# An antibody Fv against a DUF2314 domain

The starting design was an antibody Fv that sat on a DUF2314 domain-containing protein from Candidatus Magasanikbacteria, mainly through its heavy-chain loops. All structures and binding outcomes here were predicted by computer, and none was measured.

Target sequence: MSIPSFQNDHFELNDGEAIHQESPTTFYMPPIEARKNLKAGDLVKLIFRMKEKSSDEISVERMWVIVDRKEGEEYVGKLDNDPVGDVYLKAGDEVRFEPRHVIQIDKK

Starting design: VH: EVQLVQSGAEVKKPGESLKISCKGSGYDFEDYWISWVRQMPGKGLEWMGFIYPFSSKINYAPSFQGQVTISADKSISTAYLQWSSLKASDTAMYYCARLNRNPDGKALDSWGQGTLVTVSS VL: DIQMTQSPSSLSASVGDRVTITCRASQSISNYLAWYQQKPGKAPKLLIYAASSLQSGVPSRFSGSGSGTDFTLTISSLQPEDFATYYCQQLYSRPYTFGQGTKVEIK

Here is the predicted structure of the unmutated complex.
């Protein structure tokens, strides 16, 4: 399992650090130290870009992922929202991500 | 506390325009689809469509496509329902409601108080 | 579009009665069904989501069951505050249609 890509997974994650770098006063990010020190059970918000099943459109949704574990510089978690778009991804699916993808943290 | 507060009741004549509002608070407004639901006098609930404020993606129920405009301004946490030319048959109560998308399923978990729109000559 | 049909359209019951309302979908909706209560002049209130999960703050006398096409809302012992109109809604596919409603009246 690798960082999601359209080629392999029908979805990808927006790079929140890149968005913040382009729009630093309008796109807020948690501090890098918080994003690097997530623990199992923490909730993180990611931006999902998902291919739709029956069209060429991309559904974009901000959704929560519950962190299961850290593997090196990456995290593995489970999707904690059910997408509204007509997409393959569903609640409970595994999601691999990096600190750069995390746009919000809710510690449990 | 999650709250959706709608604009006040309206009395209009046929052919007039109208834009009613729904302001959300107590949660991250742009992360939740906001539905509009019509209830004609003495009748049941009808799902009109919804908007995702983060992306401005809109879906309409087919019977309402082209009949109303749904929009949002996420900078002020507000969704809108708009008519360019009201008809007497638009007389109804209009609710906004937030779509919850818990892992277990979806539901309209928070509702505005409703906006009564009366269209008569 | 998925049609949702509720039965009965109305019923009369006494305080303490067990009340059962059914909702039938025109095709399978898995468990993507919600139940709402609406009192006159008030907004609807969510009772049940995912066919059988009780919304926070809803009394335990309310329960939901079913999957696929046939769903039931049960009030185990009707209370005075339960006289209202009840709606089911499918959230399986857009448009997210409601049932026509069931009015529960005091006998």
């Amino acid at each position: 399992m690798s960082i999601p890509s359209f080629q392999n997974d029908h979805f990808e994650l927006n790079d929140g650090e890149a968005i913040h770098q382009e729009s630093p006063t309008t796109f807020y990010m948690p501090p890098i130290e918080a994003r690097k020190n997530l623990k199992a059970g923490d909730l993180v918000k990611l931006i999902f870009r998902m291919k739709e099943k029956s069209s060429d459109e991309i559904s974009v949704e901000r959704m929560w992922v519950i962190v299961d574990r850290k593997e090196g510089e990456e995290y593995v978690g489970k999707l904690d929202n059910d997408p509204v778009g007509d997409v393959y991804l569903k609640a409970g699916d595994e999601v691999r991500f990096e600190p750069r993808h995390v746009i919000q943290i809710d510690k449990k | 506390e999650v709250q959706l507060v709608q604009s006040g009741a309206e009395v209009k004549k046929p052919g007039e325009s109208l834009k009613i509002s729904c302001k959300g608070s107590g949660y991250d407004f742009e992360d939740y689809w906001i539905s509009w639901v019509r209830q004609m006098p003495g009748k049941g609930l009808e799902w009109m469509g919804f908007i995702y404020p983060f992306s401005s993606k809109i879906n309409y129920a087919p019977s309402f496509q082209g009949q109303v405009t749904i929009s949002a301004d996420k900078s002020i946490s507000t969704a809108y329902l708009q008519w360019s030319s009201l008809k007497a048959s638009d007389t109804a109560m209009y609710y906004c409601a937030r779509l919850n998308r818990n892992p277990d399923g979806k539901a309209l978990d928070s509702w505005g108080q409703g906006t009564l729109v009366t269209v008569s000559s | 579009d998925i049609q949702m049909t509720q039965s009965p359209s109305s019923l009369s019951a006494s305080v303490g009665d067990r009340v059962t309302i059914t909702c039938r979908a025109s095709q399978s909706i898995s468990n993507y069904l919600a139940w709402y209560q609406q009192k006159p002049g008030k907004a609807p209130k969510l009772l049940i989501y995912a066919a059988s999960s009780l919304q926070s703050g809803v009394p335990s006398r309310f329960s939901g069951s079913g999957s696929g096409t046939d769903f039931t809302l049960t009030i185990s012992s009707l209370q005075p505050e339960d006289f209202a109109t009840y709606y089911c809604q499918q959230l399986y596919s857009r448009p997210y249609t409601f049932g026509q409603g069931t009015k529960v009246e005091i006998k």

The prefixes H: and L: mark the binder's heavy and light chains, each numbered sequentially, and residues without a prefix belong to the target.

The Fv spanned the target strand around E61 and R62 and the loop around V84. Acidic residues in CDR-H1 paired with K45 and R62, while H:Y52 and H:F54 of CDR-H2 lay against the strand. H:W33, H:F50 and H:L99 gathered around V84, and H:R101 of CDR-H3 linked strand and loop. The light chain added hydrogen bonds to the loop through L:Y32 and L:R94.

## The loop around V84

The first design combined F to Y at position H:50 with N to Q at position H:102, and the modelled interaction got weaker. The tyrosine rested on V84 as the phenylalanine had, and the glutamine only grazed the loop, much like the asparagine. Nearby, however, H:R101 lost its backbone hydrogen bond with D82, H:K106 its salt bridge to D82, and H:P103 its contact with D80. Either mutation could have unsettled CDR-H3.

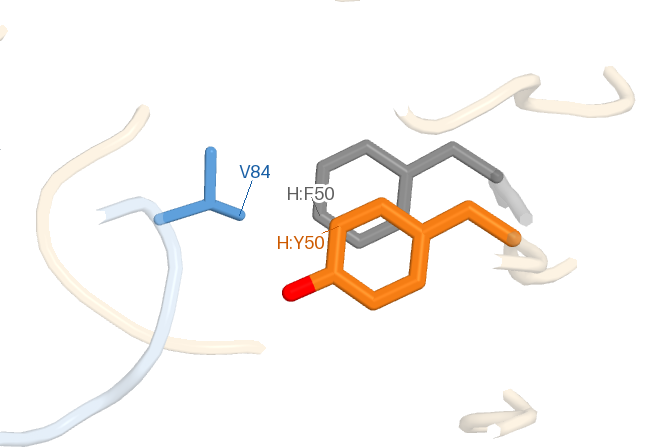
F to Y at H:50 beside target V84, with the old side chain in gray, the new one in orange and the target in blue. The close-ups each come from a single predicted structure, whose polar contacts are dashed; the text follows the consensus of the predictions, so the two can differ.

Three mutations came next, W to Y at position H:33, R to K at position H:101 and K to L at position H:106, and together they were predicted to be strongly deleterious. H:Y33 still touched V84 and also reached E61. H:K101 kept a hydrogen bond to the R62 backbone but lost the E61 salt bridge and the M63 contact, perhaps because lysine lacks arginine's reach and broad bonding group. H:L106, being nonpolar, could not replace the lysine's bonds to D82 and P83. The starting design remained the running best.

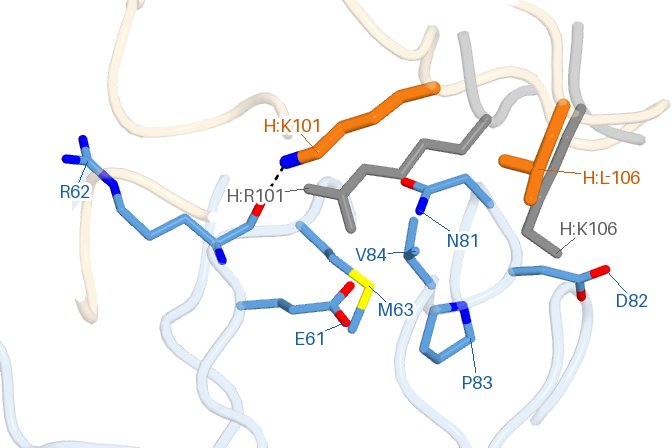
R to K at H:101 and K to L at H:106, with target E61 to M63 and N81 to V84.

With W to M at position H:33 and I to T at position H:58, the modelled interaction got stronger. The methionine made less contact with V84 than the tryptophan had, and the threonine merely brushed it, so these contacts did not explain the gain. The Fv also shifted: H:Y52 reached V84, H:F54 reached E61, H:D28 traded K45 for R62, and H:E30 let go of R62. Removing a bulky ring may have allowed this resettling. Both mutations were carried into the running best.

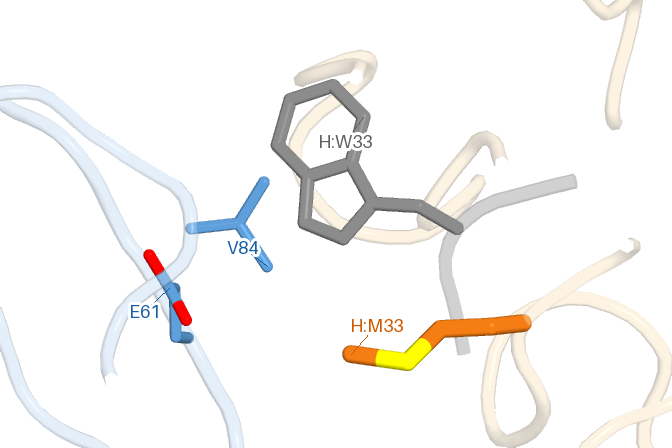
W to M at H:33, near target E61 and V84.

## CDR-H2 and CDR-H3 on the target strands

Pairing Y to E at position H:52 with F to K at position H:54 made the modelled interaction much weaker, and no reliable pose emerged. H:Y52 had lain against E61 and V84 and hydrogen-bonded to the R62 backbone, while H:F54 had covered V60 to R62. Even charged target residues offer nonpolar stems for a ring to rest on, and two flexible, charged replacements probably covered that surface poorly.

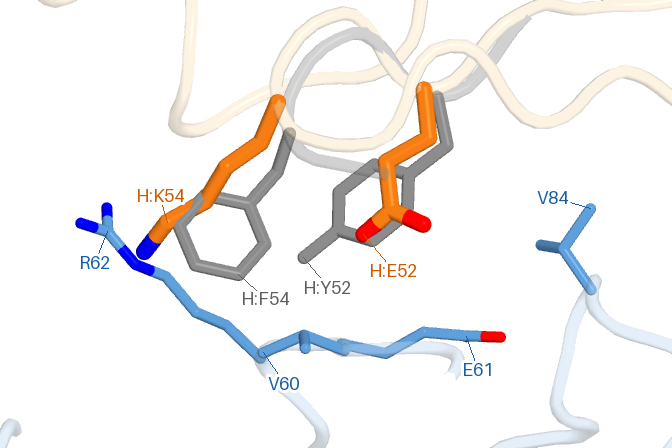
Y to E at H:52 and F to K at H:54, overlaid on the earlier pose with target V60, E61, R62 and V84.

S to I at position H:55, together with P to T at position H:103, was predicted to be highly deleterious. The serine had only skimmed V60 and E61, whereas the proline had by now nestled against L43, W64 and D80. The variant could not be placed with confidence. Losing proline's rigid ring may have loosened CDR-H3, though crowding by isoleucine was also possible.

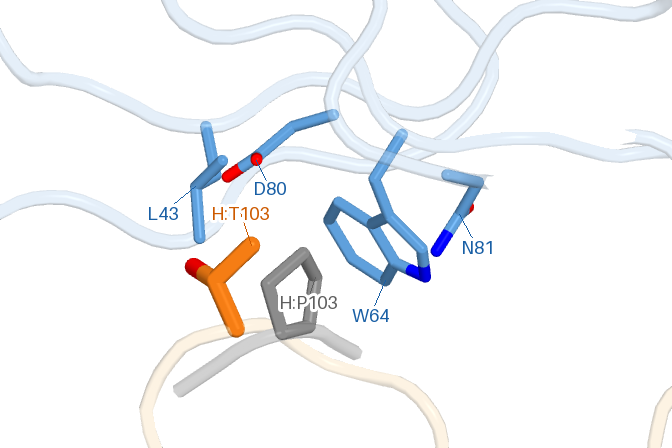
P to T at H:103, overlaid on the earlier pose with target L43, W64, D80 and N81.

The modelled interaction also weakened sharply with Y to M at position H:52 and N to F at position H:102, leaving the pose uncertain. Methionine offered neither the tyrosine's ring nor its hydroxyl. H:N102 had been lying against W64 and hydrogen-bonding to D106, a bond that a phenylalanine side chain cannot make.

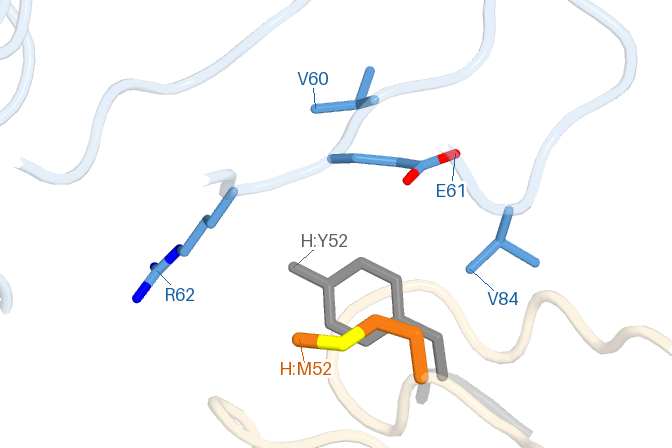
Y to M at H:52, with target V60, E61, R62 and V84.

A design carrying F to L at position H:50 and Y to E at position H:52 was predicted to bind far more weakly. It had no dependable pose. Both rings had touched V84, and the glutamate would have brought a negative charge close to E61, a plausible source of repulsion. The running best stood.

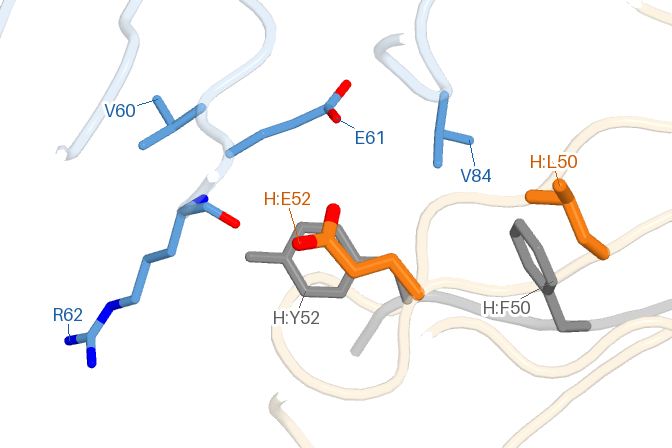
F to L at H:50 and Y to E at H:52, with target V60, E61, R62 and V84.

## V84 and the target's C-terminal end

M to F at position H:33 and D to R at position H:104 were jointly predicted to be beneficial. The phenylalanine restored real packing against V84. H:D104 had paired with K108 but sat close to the like charge of D106. Arginine turned that repulsion into a salt bridge, hydrogen-bonded to the backbones of G41, D106 and K107, and lay against L43 and K108. The richer network made H:R104 the likelier contributor, although it was not tested alone. This design became the running best.

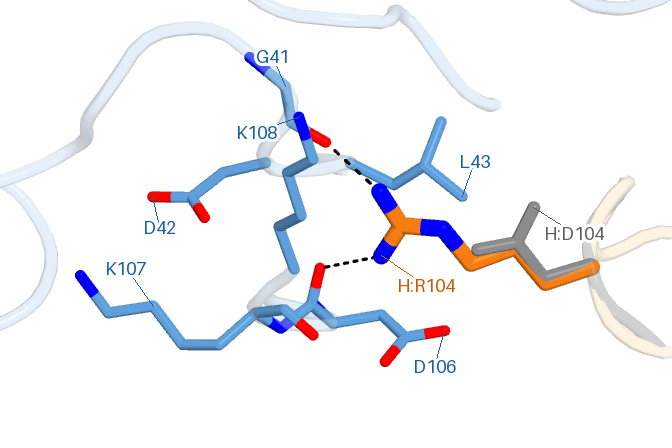
D to R at H:104, with target G41 to L43 and D106 to K108.

Introducing K to P at position H:57 and P to I at position H:103 left the modelled interaction far weaker, with no trustworthy pose. H:K57 had formed a salt bridge with E52 and rested on V84 and G85, while H:P103 had fitted against W64 and D80. Besides removing a charge pair, adding one proline and deleting another could have reshaped both loops.

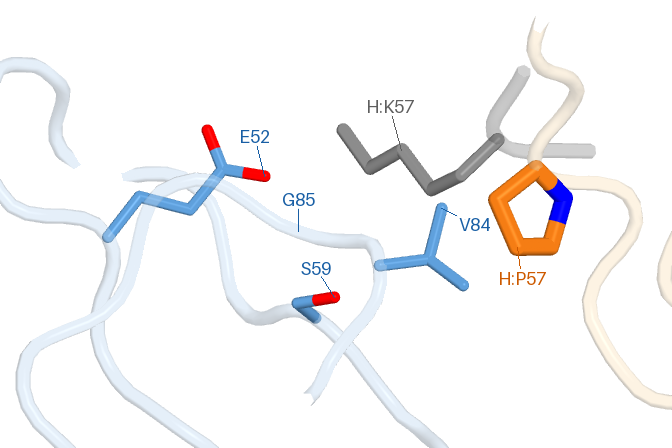
K to P at H:57, with target E52, S59, V84 and G85.

F to S at position H:33 plus R to Y at position H:104 was predicted to be severely deleterious. Neither new residue kept a steady hold on the target. Serine was presumably too small to reach V84, and tyrosine had no charge to offer D106. The Fv moved, regaining some starting contacts at K45, R62 and I47, while H:N102 came away from W64 and D106.

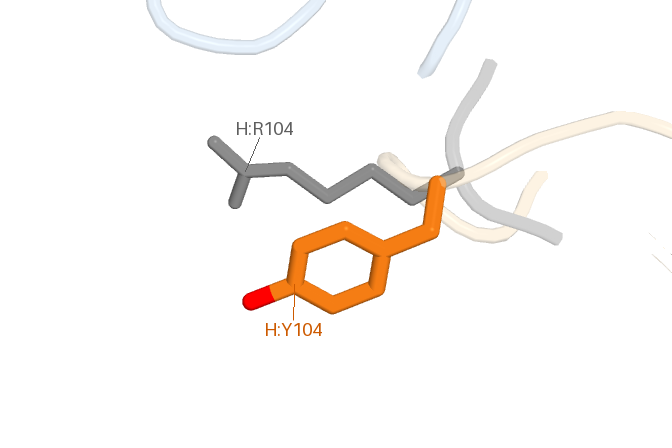
R to Y at H:104, with the old binder overlaid on the new pose and no target residue close enough to draw.

## CDR-H1 and the basic patch

For D to Y at position H:28 with Y to K at position H:52, the prediction was a much weaker interaction. The aspartate had formed a salt bridge with R62, and the tyrosine had bonded to that residue's backbone. Lysine might have seemed a good partner for E61, but no convincing pose was found, so charge alone apparently could not make up for what the pair removed.

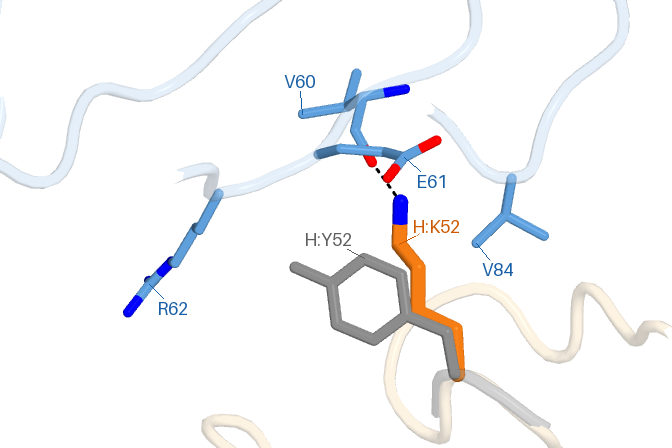
Y to K at H:52, with target V60, E61, R62 and V84.

The combination of D to T at position H:31, S to T at position H:55 and P to V at position H:103 greatly weakened the modelled interaction. Again the pose was unresolved. H:D31 had paired with both K45 and R62, which neutral threonine could not do, whereas H:S55 had made only a glancing contact with V60. The proline against W64 and D80 was also gone, so the cause could not be narrowed to one site.

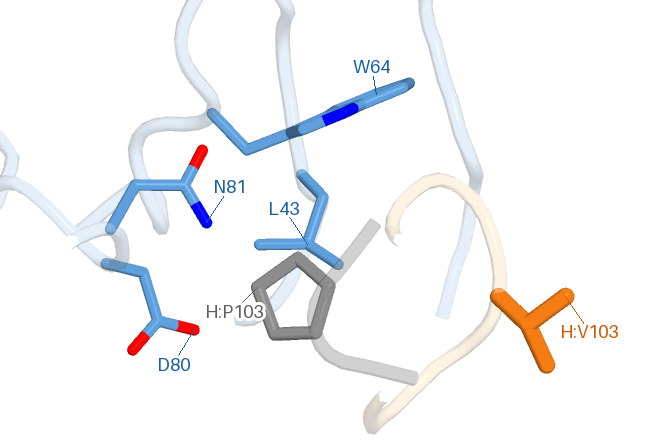
P to V at H:103, overlaid on the earlier pose with target L43, W64, D80 and N81.

## CDR-H3 and the neighbouring light chain

R to W at position H:101 with Y to K at position L:92 was predicted to be deleterious. Tryptophan held on to N81 but gave up the arginine's contacts with E61, R62, M63 and D82, and H:R104 lost its salt bridge to D106. L:K92 lost only a faint contact with D82, which pointed to H:101 as the more probable cause.

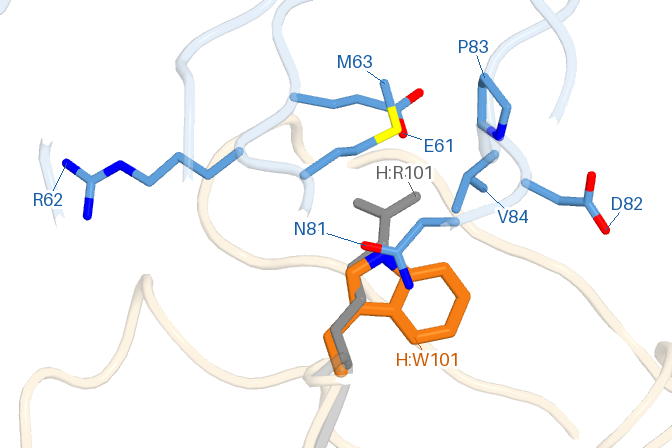
R to W at H:101, with target E61 to M63 and N81 to V84.

When N to F at position H:102 accompanied R to L at position H:104, the modelled interaction became far weaker. Both original side chains had bonded to D106, and their nonpolar replacements could not. The pose shifted, leaving H:F102 loosely near D80 to D82 and H:L104 near D82 and A91. New CDR-H1 contacts with E61 and R62 evidently did not compensate.

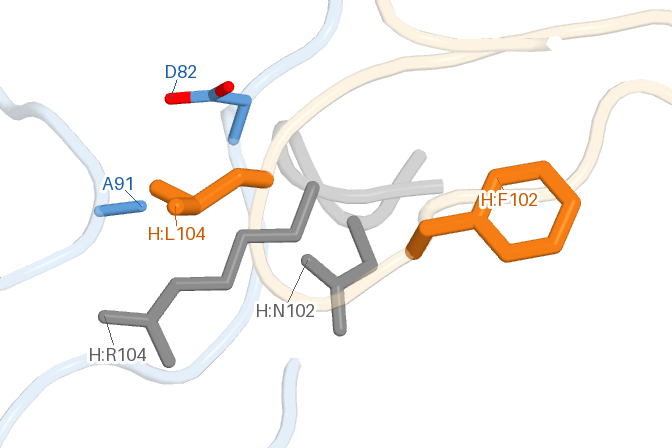
N to F at H:102 and R to L at H:104, with the old binder overlaid on the new pose near target D82 and A91.

G to D at position H:105, A to G at position H:107 and Y to N at position L:92 together strengthened the modelled interaction. The contacts gave no clear reason. H:D105 introduced a like charge near D106, H:107 stayed clear of the target, and L:N92 grazed D82 as the tyrosine had. Elsewhere, H:E30 regained its salt bridge with R62 and H:R101 stopped packing against N81. A change in loop shape was one possibility. All three mutations were kept.

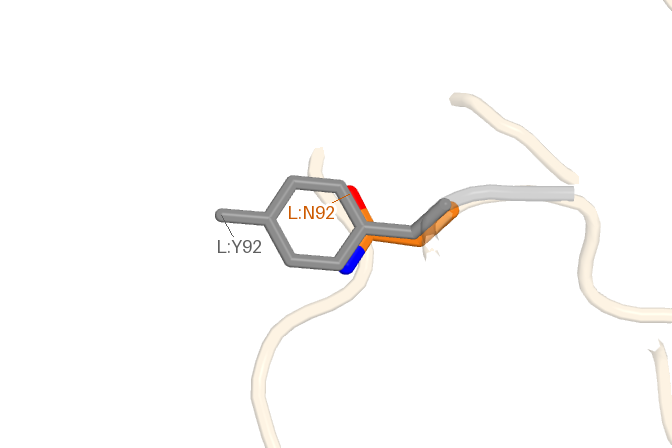
Y to N at L:92, with no target residue close enough to draw.

## What the target wants from a binder

That design was the best overall, with a confidently modelled interface and much stronger predicted binding than the start. It carried H:F33, H:T58, H:R104, H:D105, H:G107 and L:N92.

Final design: VH: EVQLVQSGAEVKKPGESLKISCKGSGYDFEDYFISWVRQMPGKGLEWMGFIYPFSSKTNYAPSFQGQVTISADKSISTAYLQWSSLKASDTAMYYCARLNRNPRDKGLDSWGQGTLVTVSS VL: DIQMTQSPSSLSASVGDRVTITCRASQSISNYLAWYQQKPGKAPKLLIYAASSLQSGVPSRFSGSGSGTDFTLTISSLQPEDFATYYCQQLNSRPYTFGQGTKVEIK

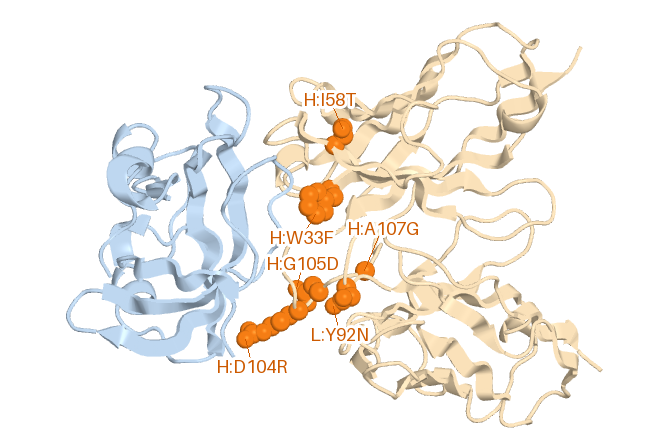
The final complex, with the target in pale blue, the binder in pale orange and side chains that differ from the start as orange spheres.

The predictions favored acidic residues at H:28, H:30 and H:31 facing the basic patch of K45 and R62. They favored aromatic rings at H:52 and H:54 over V60 to R62, and phenylalanines at H:33 and H:50 against V84, with H:K57 reaching E52. In CDR-H3, they favored arginine at H:101 for E61 and the loop backbone, asparagine at H:102 and proline at H:103 against W64, and arginine at H:104 for D106 and nearby backbone groups.

Predicted binding fell in every design that replaced H:Y52, H:R101, H:N102, H:P103 or H:R104, although each of those carried other mutations too. On that evidence, the changes to avoid were exchanging the CDR-H2 rings for charged side chains, removing the CDR-H3 proline, and putting uncharged or nonpolar bulk in place of the side chains that bonded to E61 and D106.